# Swapping side chains on a minibinder for SMI1-KNR4

The target is the SMI1-KNR4 cell-wall protein from Eubacteriales.

Target sequence: MNKEIMKLTQTMKYNSFSSEETIKSVELEIDMIFPTQYREFMLETNGAEGNIGQNSYLAIWSIEEIVSLNIDGKVEEFTPELVQFASDGGGMAYAFDKRDKEISIVAIPDDSIHIEDAEFLGKTFQEFLQYLYDTE

Starting minibinder sequence: MEKIIEYLYYILYRYAGRPYHGVPFVGKVEEEGDTYVFEVRDPDGNLLMRATAVLDGNRVYVDYRILLLKLKPPRVREMRRVIRLE

Every structure and every effect on binding described here is a computed prediction, not a measurement.

## The binder's fourth and fifth strands

Q: What verdict would you give the binder swaps Y64F+R75Q for binding the target?

A: Strongly unfavourable; predicted binding falls sharply. In the starting design, the binder's Tyr64, on strand 4, hydrogen-bonds to target Asp111, and its Arg75, on strand 5, does the same with target Asn55. Phenylalanine lacks the hydroxyl, glutamine is shorter than arginine and uncharged, and the variant has no reliable placement on the target. Either swap could be responsible. The starting design remains the running best.

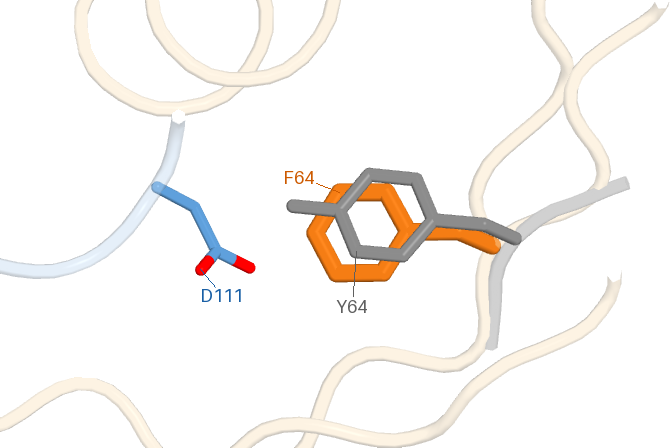
Y64F near target Asp111, overlaid on the earlier pose, with the old side chain gray, the new one orange and target residues blue. Each close-up shows one of several predicted models, with close polar atoms joined by dashes; some don't hold up in repeat predictions, and the text doesn't count them.

Q: Might the I83Q variant be expected to bind the target more poorly?

A: Yes, poorer binding is expected. The binder's Ile83, on strand 5, rests against target Asp111 and Ile113. Glutamine trades that packing for a hydrogen bond to the Asp111 backbone, which apparently does not repay the lost nonpolar contact. The swap is dropped.

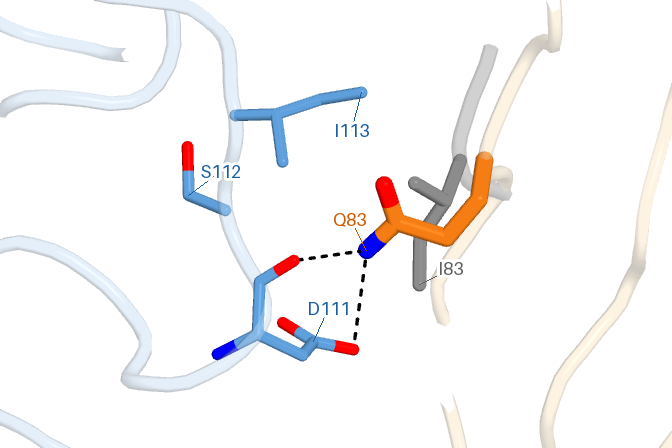
I83Q beside target Asp111, Ser112 and Ile113.

Q: If K72A+R75K were made, would binding to the target suffer?

A: Yes, binding is predicted to suffer. Binder loop position 72 only grazes target Asn51, whether it holds lysine or alanine. At binder position 75, lysine merely brushes target Asn55, where arginine packs and hydrogen-bonds. That is the more visible loss, but the trial does not separate the swaps, and neither is kept.

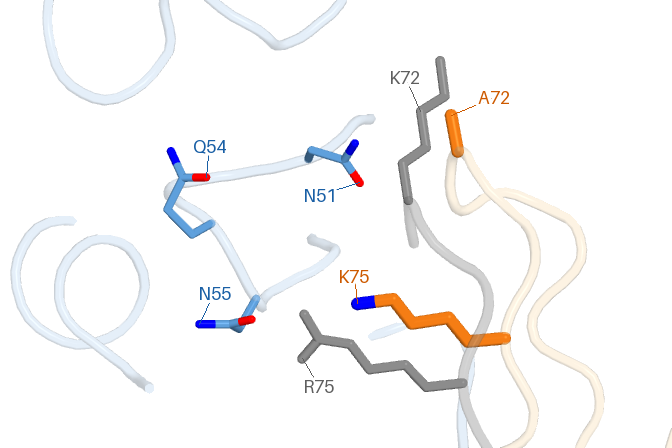
K72A+R75K with target Asn51, Gln54 and Asn55.

## The binder's helix and the target's glycine-rich loop

Q: Would the R18H variant be predicted to bind the target less well than the running best?

A: Yes, much weaker binding is predicted. From the binder's helix, Arg18 lies against target Trp61 and hydrogen-bonds to target Gln84. With histidine, no dependable complex emerges, plausibly because its short, mostly neutral side chain cannot match arginine's reach or charge. Arg18 stays.

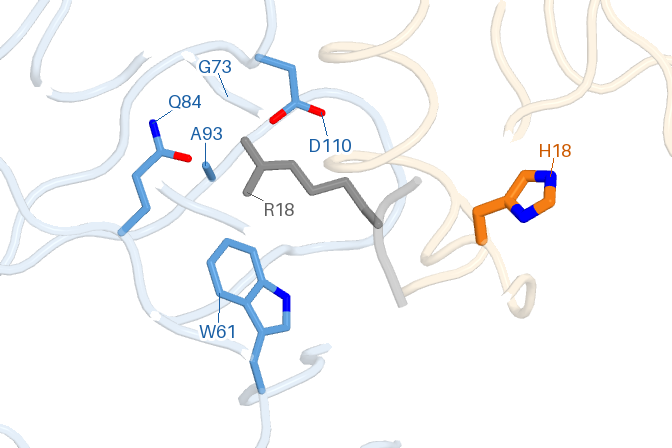
R18H overlaid on the earlier pose, near target Trp61, Gln84 and Asp110.

Q: What verdict would you give Y10R?

A: Very unfavourable; computed binding drops a long way. Tyr10, on the binder's helix, covers target Gly73 and Lys74 and hydrogen-bonds to the Gly73 backbone. Arginine leaves the binder's position uncertain. Replacing a flat ring with a flexible positive charge next to a lysine may explain this, and tyrosine is retained.

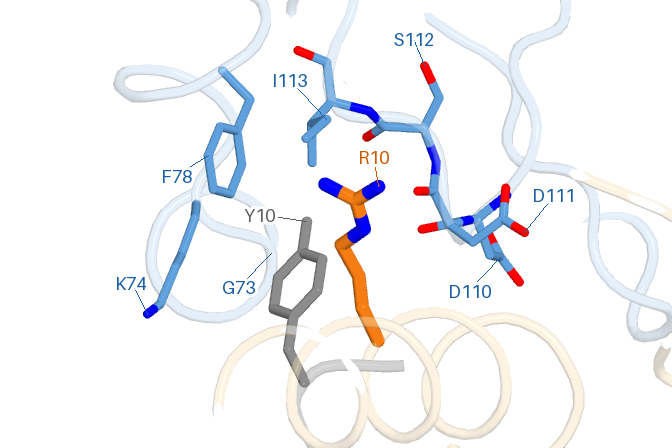
Y10R overlaid on the earlier pose, near target Gly73, Lys74 and Phe78.

Q: Might L68F be expected to weaken binding?

A: Yes, weaker binding is expected. The binder's Leu68, on strand 4, skims target Gly89 and Gly90, while phenylalanine presses on Gly90 and Gly91, and the binder shifts. Binder Tyr15 now meets target Asp111, and binder Arg18 bonds to the backbone of target Leu69. However, binder Lys70 leaves target Tyr57, and binder Arg77 loses its salt bridge to target Asp88. The added bulk seems to cost more than it gains, and the swap is discarded.

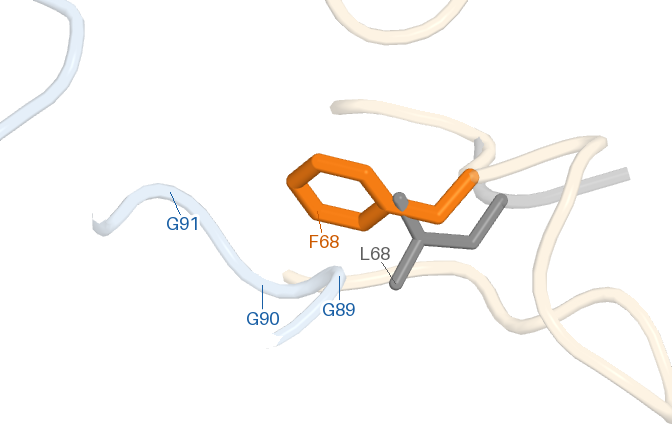
L68F with target Gly89, Gly90 and Gly91, the old binder overlaid on the new pose.

Q: If Y7F were made, would binding suffer?

A: No, it is predicted to hold about steady. Tyr7, on the binder's helix, hydrogen-bonds to the backbone of target Asp111, whereas phenylalanine nestles against target Asp111 and Ile113. Packing appears to make up for the missing hydroxyl. With no clear gain, the running best keeps tyrosine.

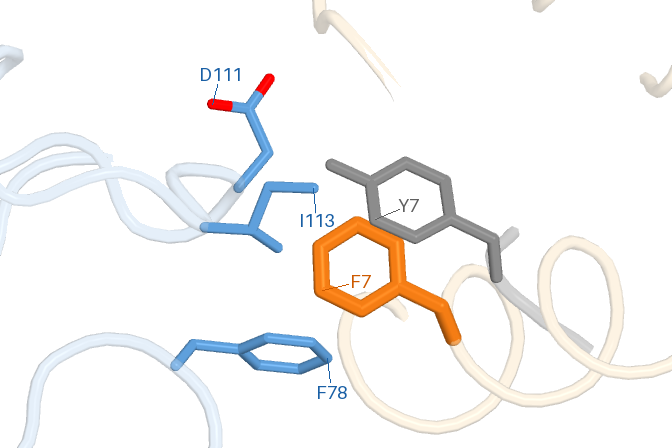
Y7F among target Phe78, Asp111 and Ile113.

Q: Would Y20Q+R75Q be expected to bind less well than the running best?

A: Yes, far weaker binding is predicted. The binder's helical Tyr20 sits on target Gly89 and bonds to its backbone, while binder Arg75 engages target Asn55. The double variant finds no trustworthy fit and is set aside. Glycine exposes backbone that a ring can cover well, but neither swap can be blamed alone.

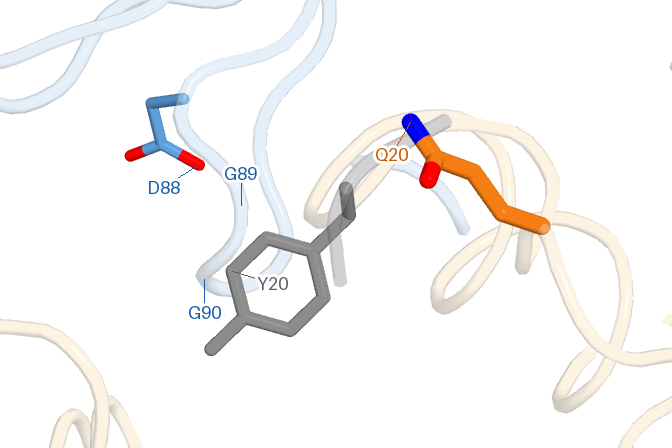
Y20Q overlaid on the earlier pose, near target Asp88, Gly89 and Gly90.

## Around the target's Asp88 and Asp111 loops

Q: What verdict would you give L68I+L85E?

A: Strongly unfavourable; modelled binding goes far down. Both binder leucines make only glancing contact, Leu68 with target Gly89 and Gly90, and Leu85, in the tail, with target Ile113. Yet the variant cannot be placed with confidence. Such light contacts do not explain so large a loss. Both leucines stay.

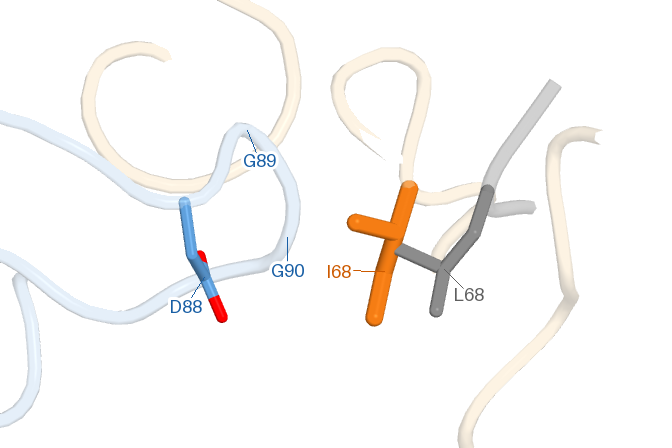
L68I overlaid on the earlier pose, near target Asp88, Gly89 and Gly90.

Q: Might the I11L+R81P variant be expected to bind more poorly?

A: Yes, much poorer binding is expected. The binder's helical Ile11 touches target Asp111, and its Arg81, on strand 5, leans on target Pro109 and forms salt bridges with Asp111 and Asp117. The variant has no convincing bound arrangement and is rejected. Proline removes the charge and may distort the strand, though leucine could contribute too.

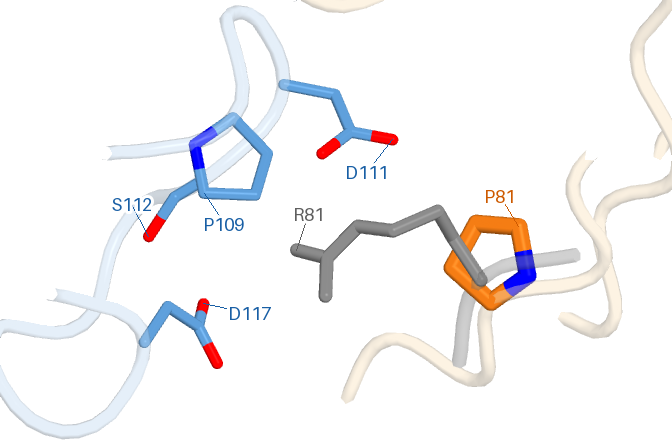
R81P overlaid on the earlier pose, near target Pro109, Asp111 and Asp117.

Q: If I83T+L85R were made, would binding suffer?

A: Yes, predicted binding suffers badly. Binder Ile83 packs against target Asp111 and Ile113, and binder Leu85 lightly touches that same isoleucine. With both made polar, the binder's placement becomes doubtful. This agrees with I83Q in suggesting a need for nonpolar contact here, although each swap's share is unknown. Neither is carried forward.

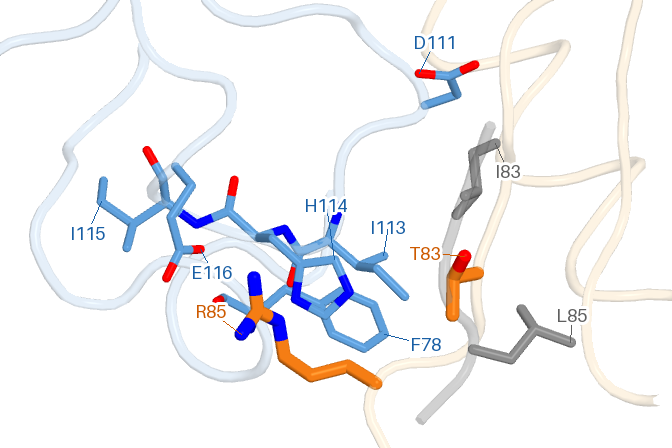
I83T+L85R overlaid on the earlier pose, near target Asp111, Ile113 and His114.

Q: Would Y20F+L68A be predicted to bind less well than the running best?

A: Yes, a large loss is expected. Both swaps trim binder side chains facing the target's glycine-rich loop. Position 20 loses the hydroxyl that bonds to target Gly89, and position 68 loses most of its bulk. No reliable complex results, whether from the missing bond, poorer packing within the binder, or both. The pair is dropped.

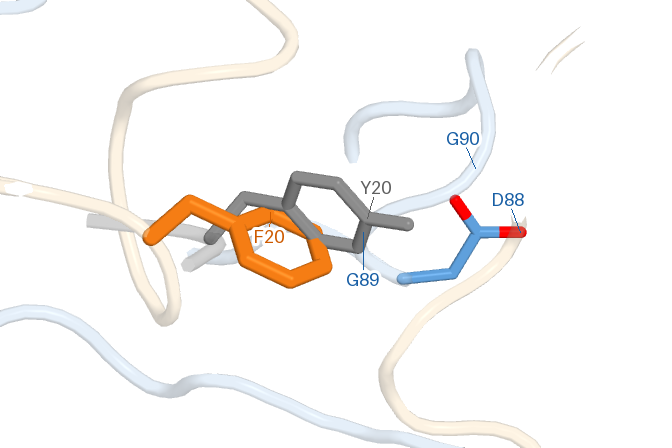
Y20F overlaid on the earlier pose, near target Asp88, Gly89 and Gly90.

Q: What verdict would you give R77T?

A: Highly unfavourable; predicted binding falls steeply. The binder's Arg77, on strand 5, forms a salt bridge with target Asp88 and a hydrogen bond to the backbone of target Gly90. With short, neutral threonine, the docking is uncertain. Since this swap comes alone, it suggests that arginine's reach and charge matter here. Arg77 stays.

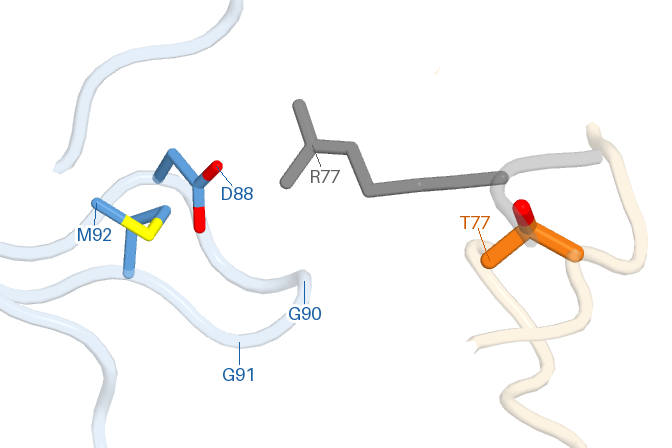
R77T with target Asp88, Gly90, Gly91 and Met92.

Q: Might P19L+R84P be expected to bind more poorly?

A: Yes, far poorer binding is expected. The binder's helical Pro19 only brushes target Glu49, Ala59 and Trp61, while its Arg84 lies against target His114 and hydrogen-bonds to it through the binder's backbone. The variant lacks a credible fit and is discarded. Proline has no backbone NH and suits strands poorly, so R84P is a plausible but unproven cause.

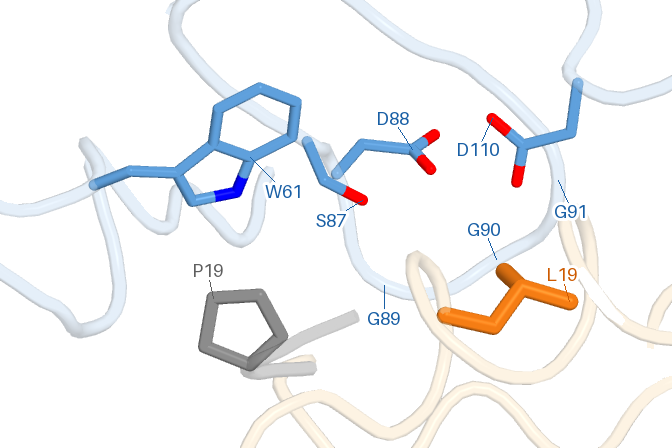
P19L overlaid on the earlier pose, near target Trp61, Gly89 and Gly90.

## The binder's helix and tail

Q: If G17A were made, would binding suffer?

A: Yes, it is predicted to suffer. Neither glycine nor alanine at this position in the binder's helix holds a lasting contact with the target. Elsewhere, binder Arg18 gains a bond to the backbone of target Leu69 and binder His21 meets target Trp61, while binder Ile83 loses target Ile113. These mixed changes do not clearly explain the decline. The starting design is still the running best.

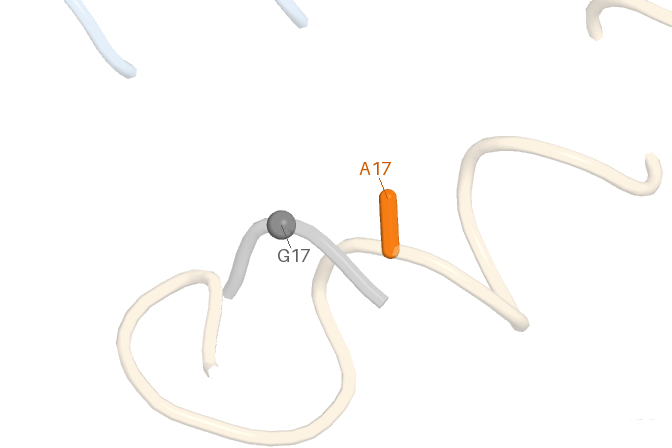
G17A, with no target residue close enough to be drawn.

Q: Would G17R be expected to bind less well than the running best?

A: No; better binding is predicted. Where glycine makes no consistent contact, the binder's Arg17 reaches target Asp72 and forms a salt bridge. A long, positive side chain can use an acidic partner that alanine cannot, which probably explains their different outcomes. The G17R design becomes the running best.

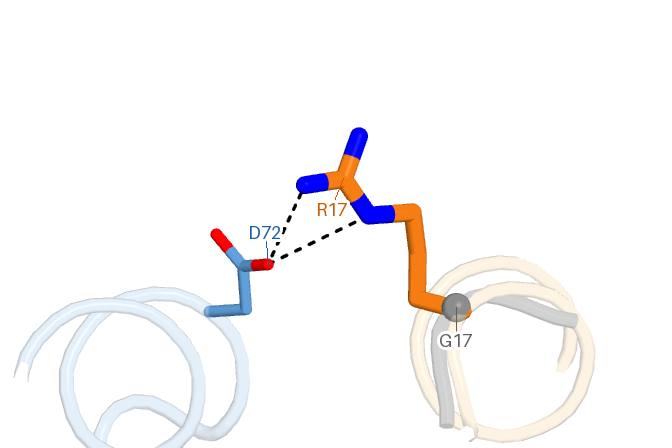
G17R beside target Asp72.

Q: What verdict would you give adding Y15Q?

A: Unfavourable; computed binding goes down. Tyr15, on the binder's helix, grazes target Gly89, Gly91 and Asp110, and glutamine packs more closely against Gly91 and Asp110. Target Phe78 gains contact with binder Tyr7 but loses it with binder Tyr10, which adds a bond to the backbone of target Asp72. The contacts give no clear reason for the loss, though partly burying a polar amide may be costly. The swap is not kept.

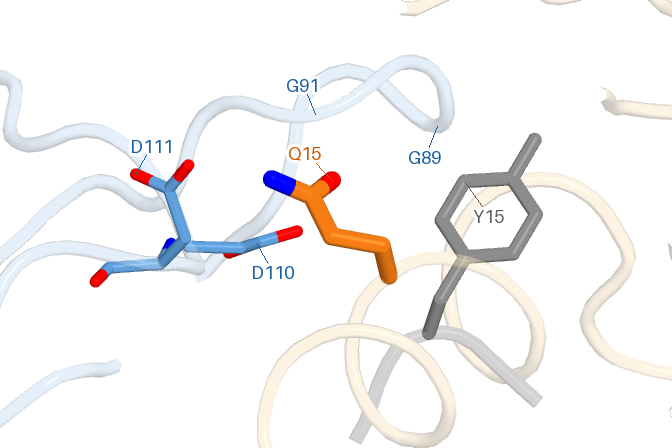
Y15Q with target Gly89, Gly91, Asp110 and Asp111.

Q: Might adding L85E by itself be expected to weaken binding?

A: Yes, much weaker binding is expected. The binder's Leu85 scarcely meets target Ile113, yet glutamate leaves no dependable complex. Repulsion from this acidic part of the target is possible, but L85R also appears in a poorly faring pair, so losing leucine may itself matter. This swap could account for the earlier L68I+L85E result, and it is again dropped.

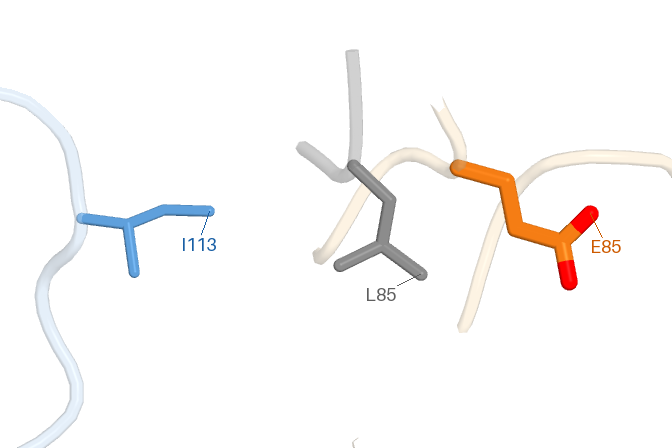
L85E overlaid on the earlier pose, near target Ile113.

Q: If Y15V+P19V were made, would binding suffer?

A: No, binding is predicted to improve greatly. In the binder's helix, Val15 packs against target Asp110 and Asp111, replacing tyrosine's glancing contacts. Val19 sits on target Gly89 and Gly90, whereas proline in the running best rests on target Trp61.

The binder also shifts. Its Tyr10 gains hydrogen bonds to the backbone of target Asp72 and Lys74. Its Tyr7 moves onto target Phe78, giving up target Ile113 and the bond to the Asp111 backbone, and its Ile66 leaves target Gly90. Compact nonpolar side chains may let the helix seat better, but neither valine can take the credit alone. Both are carried forward.

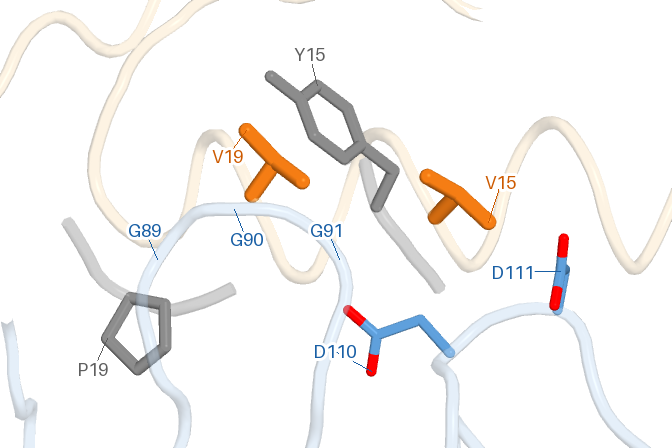
Y15V+P19V with target Gly89, Gly90, Asp110 and Asp111, the old binder overlaid on the new pose.

## The interface as a whole

The best design overall is Y15V+G17R+P19V. Its interface is confidently modelled, and it is predicted to bind far better than the starting design.

Final sequence: MEKIIEYLYYILYRVARRVYHGVPFVGKVEEEGDTYVFEVRDPDGNLLMRATAVLDGNRVYVDYRILLLKLKPPRVREMRRVIRLE

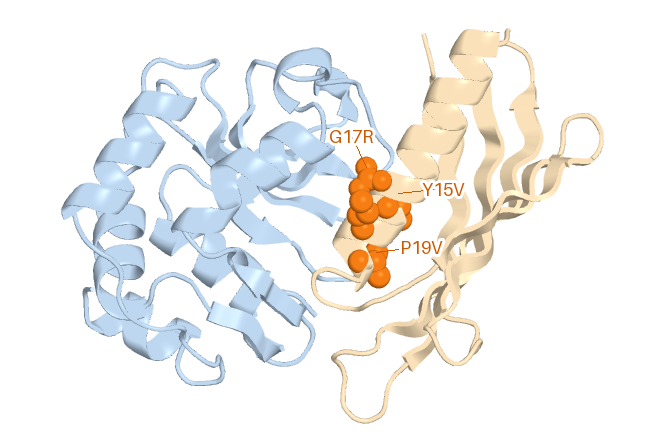
The whole final complex, with the target pale blue, the binder pale orange and the side chains that differ from the start as orange spheres.

The predictions favor a binder that meets this acidic target with long, positive side chains. On the binder's helix, Arg17 pairs with target Asp72, Arg18 engages target Trp61, Gln84 and Asp110, and Arg14, never swapped, bonds to the target's backbone. On strand 5, binder Arg77 pairs with target Asp88, and binder Arg81 with target Asp111. Single swaps support arginine at positions 17, 18 and 77.

Around those charges, the predictions favor tyrosine at binder position 10, compact valines together at 15 and 19, and nonpolar side chains at 83 and 85. Position 7 accepts tyrosine or phenylalanine in the starting design. The hydrogen bonds from binder Tyr64 to target Asp111 and from the backbone of binder Arg84 to target His114 also look worth keeping, though those positions change only in paired trials.

The predictions disfavor shortening the anchoring arginines, placing a bulky ring at binder position 68, putting glutamine at 15 or 83, adding glutamate at 85 and, on the evidence of paired swaps, introducing proline into strand 5.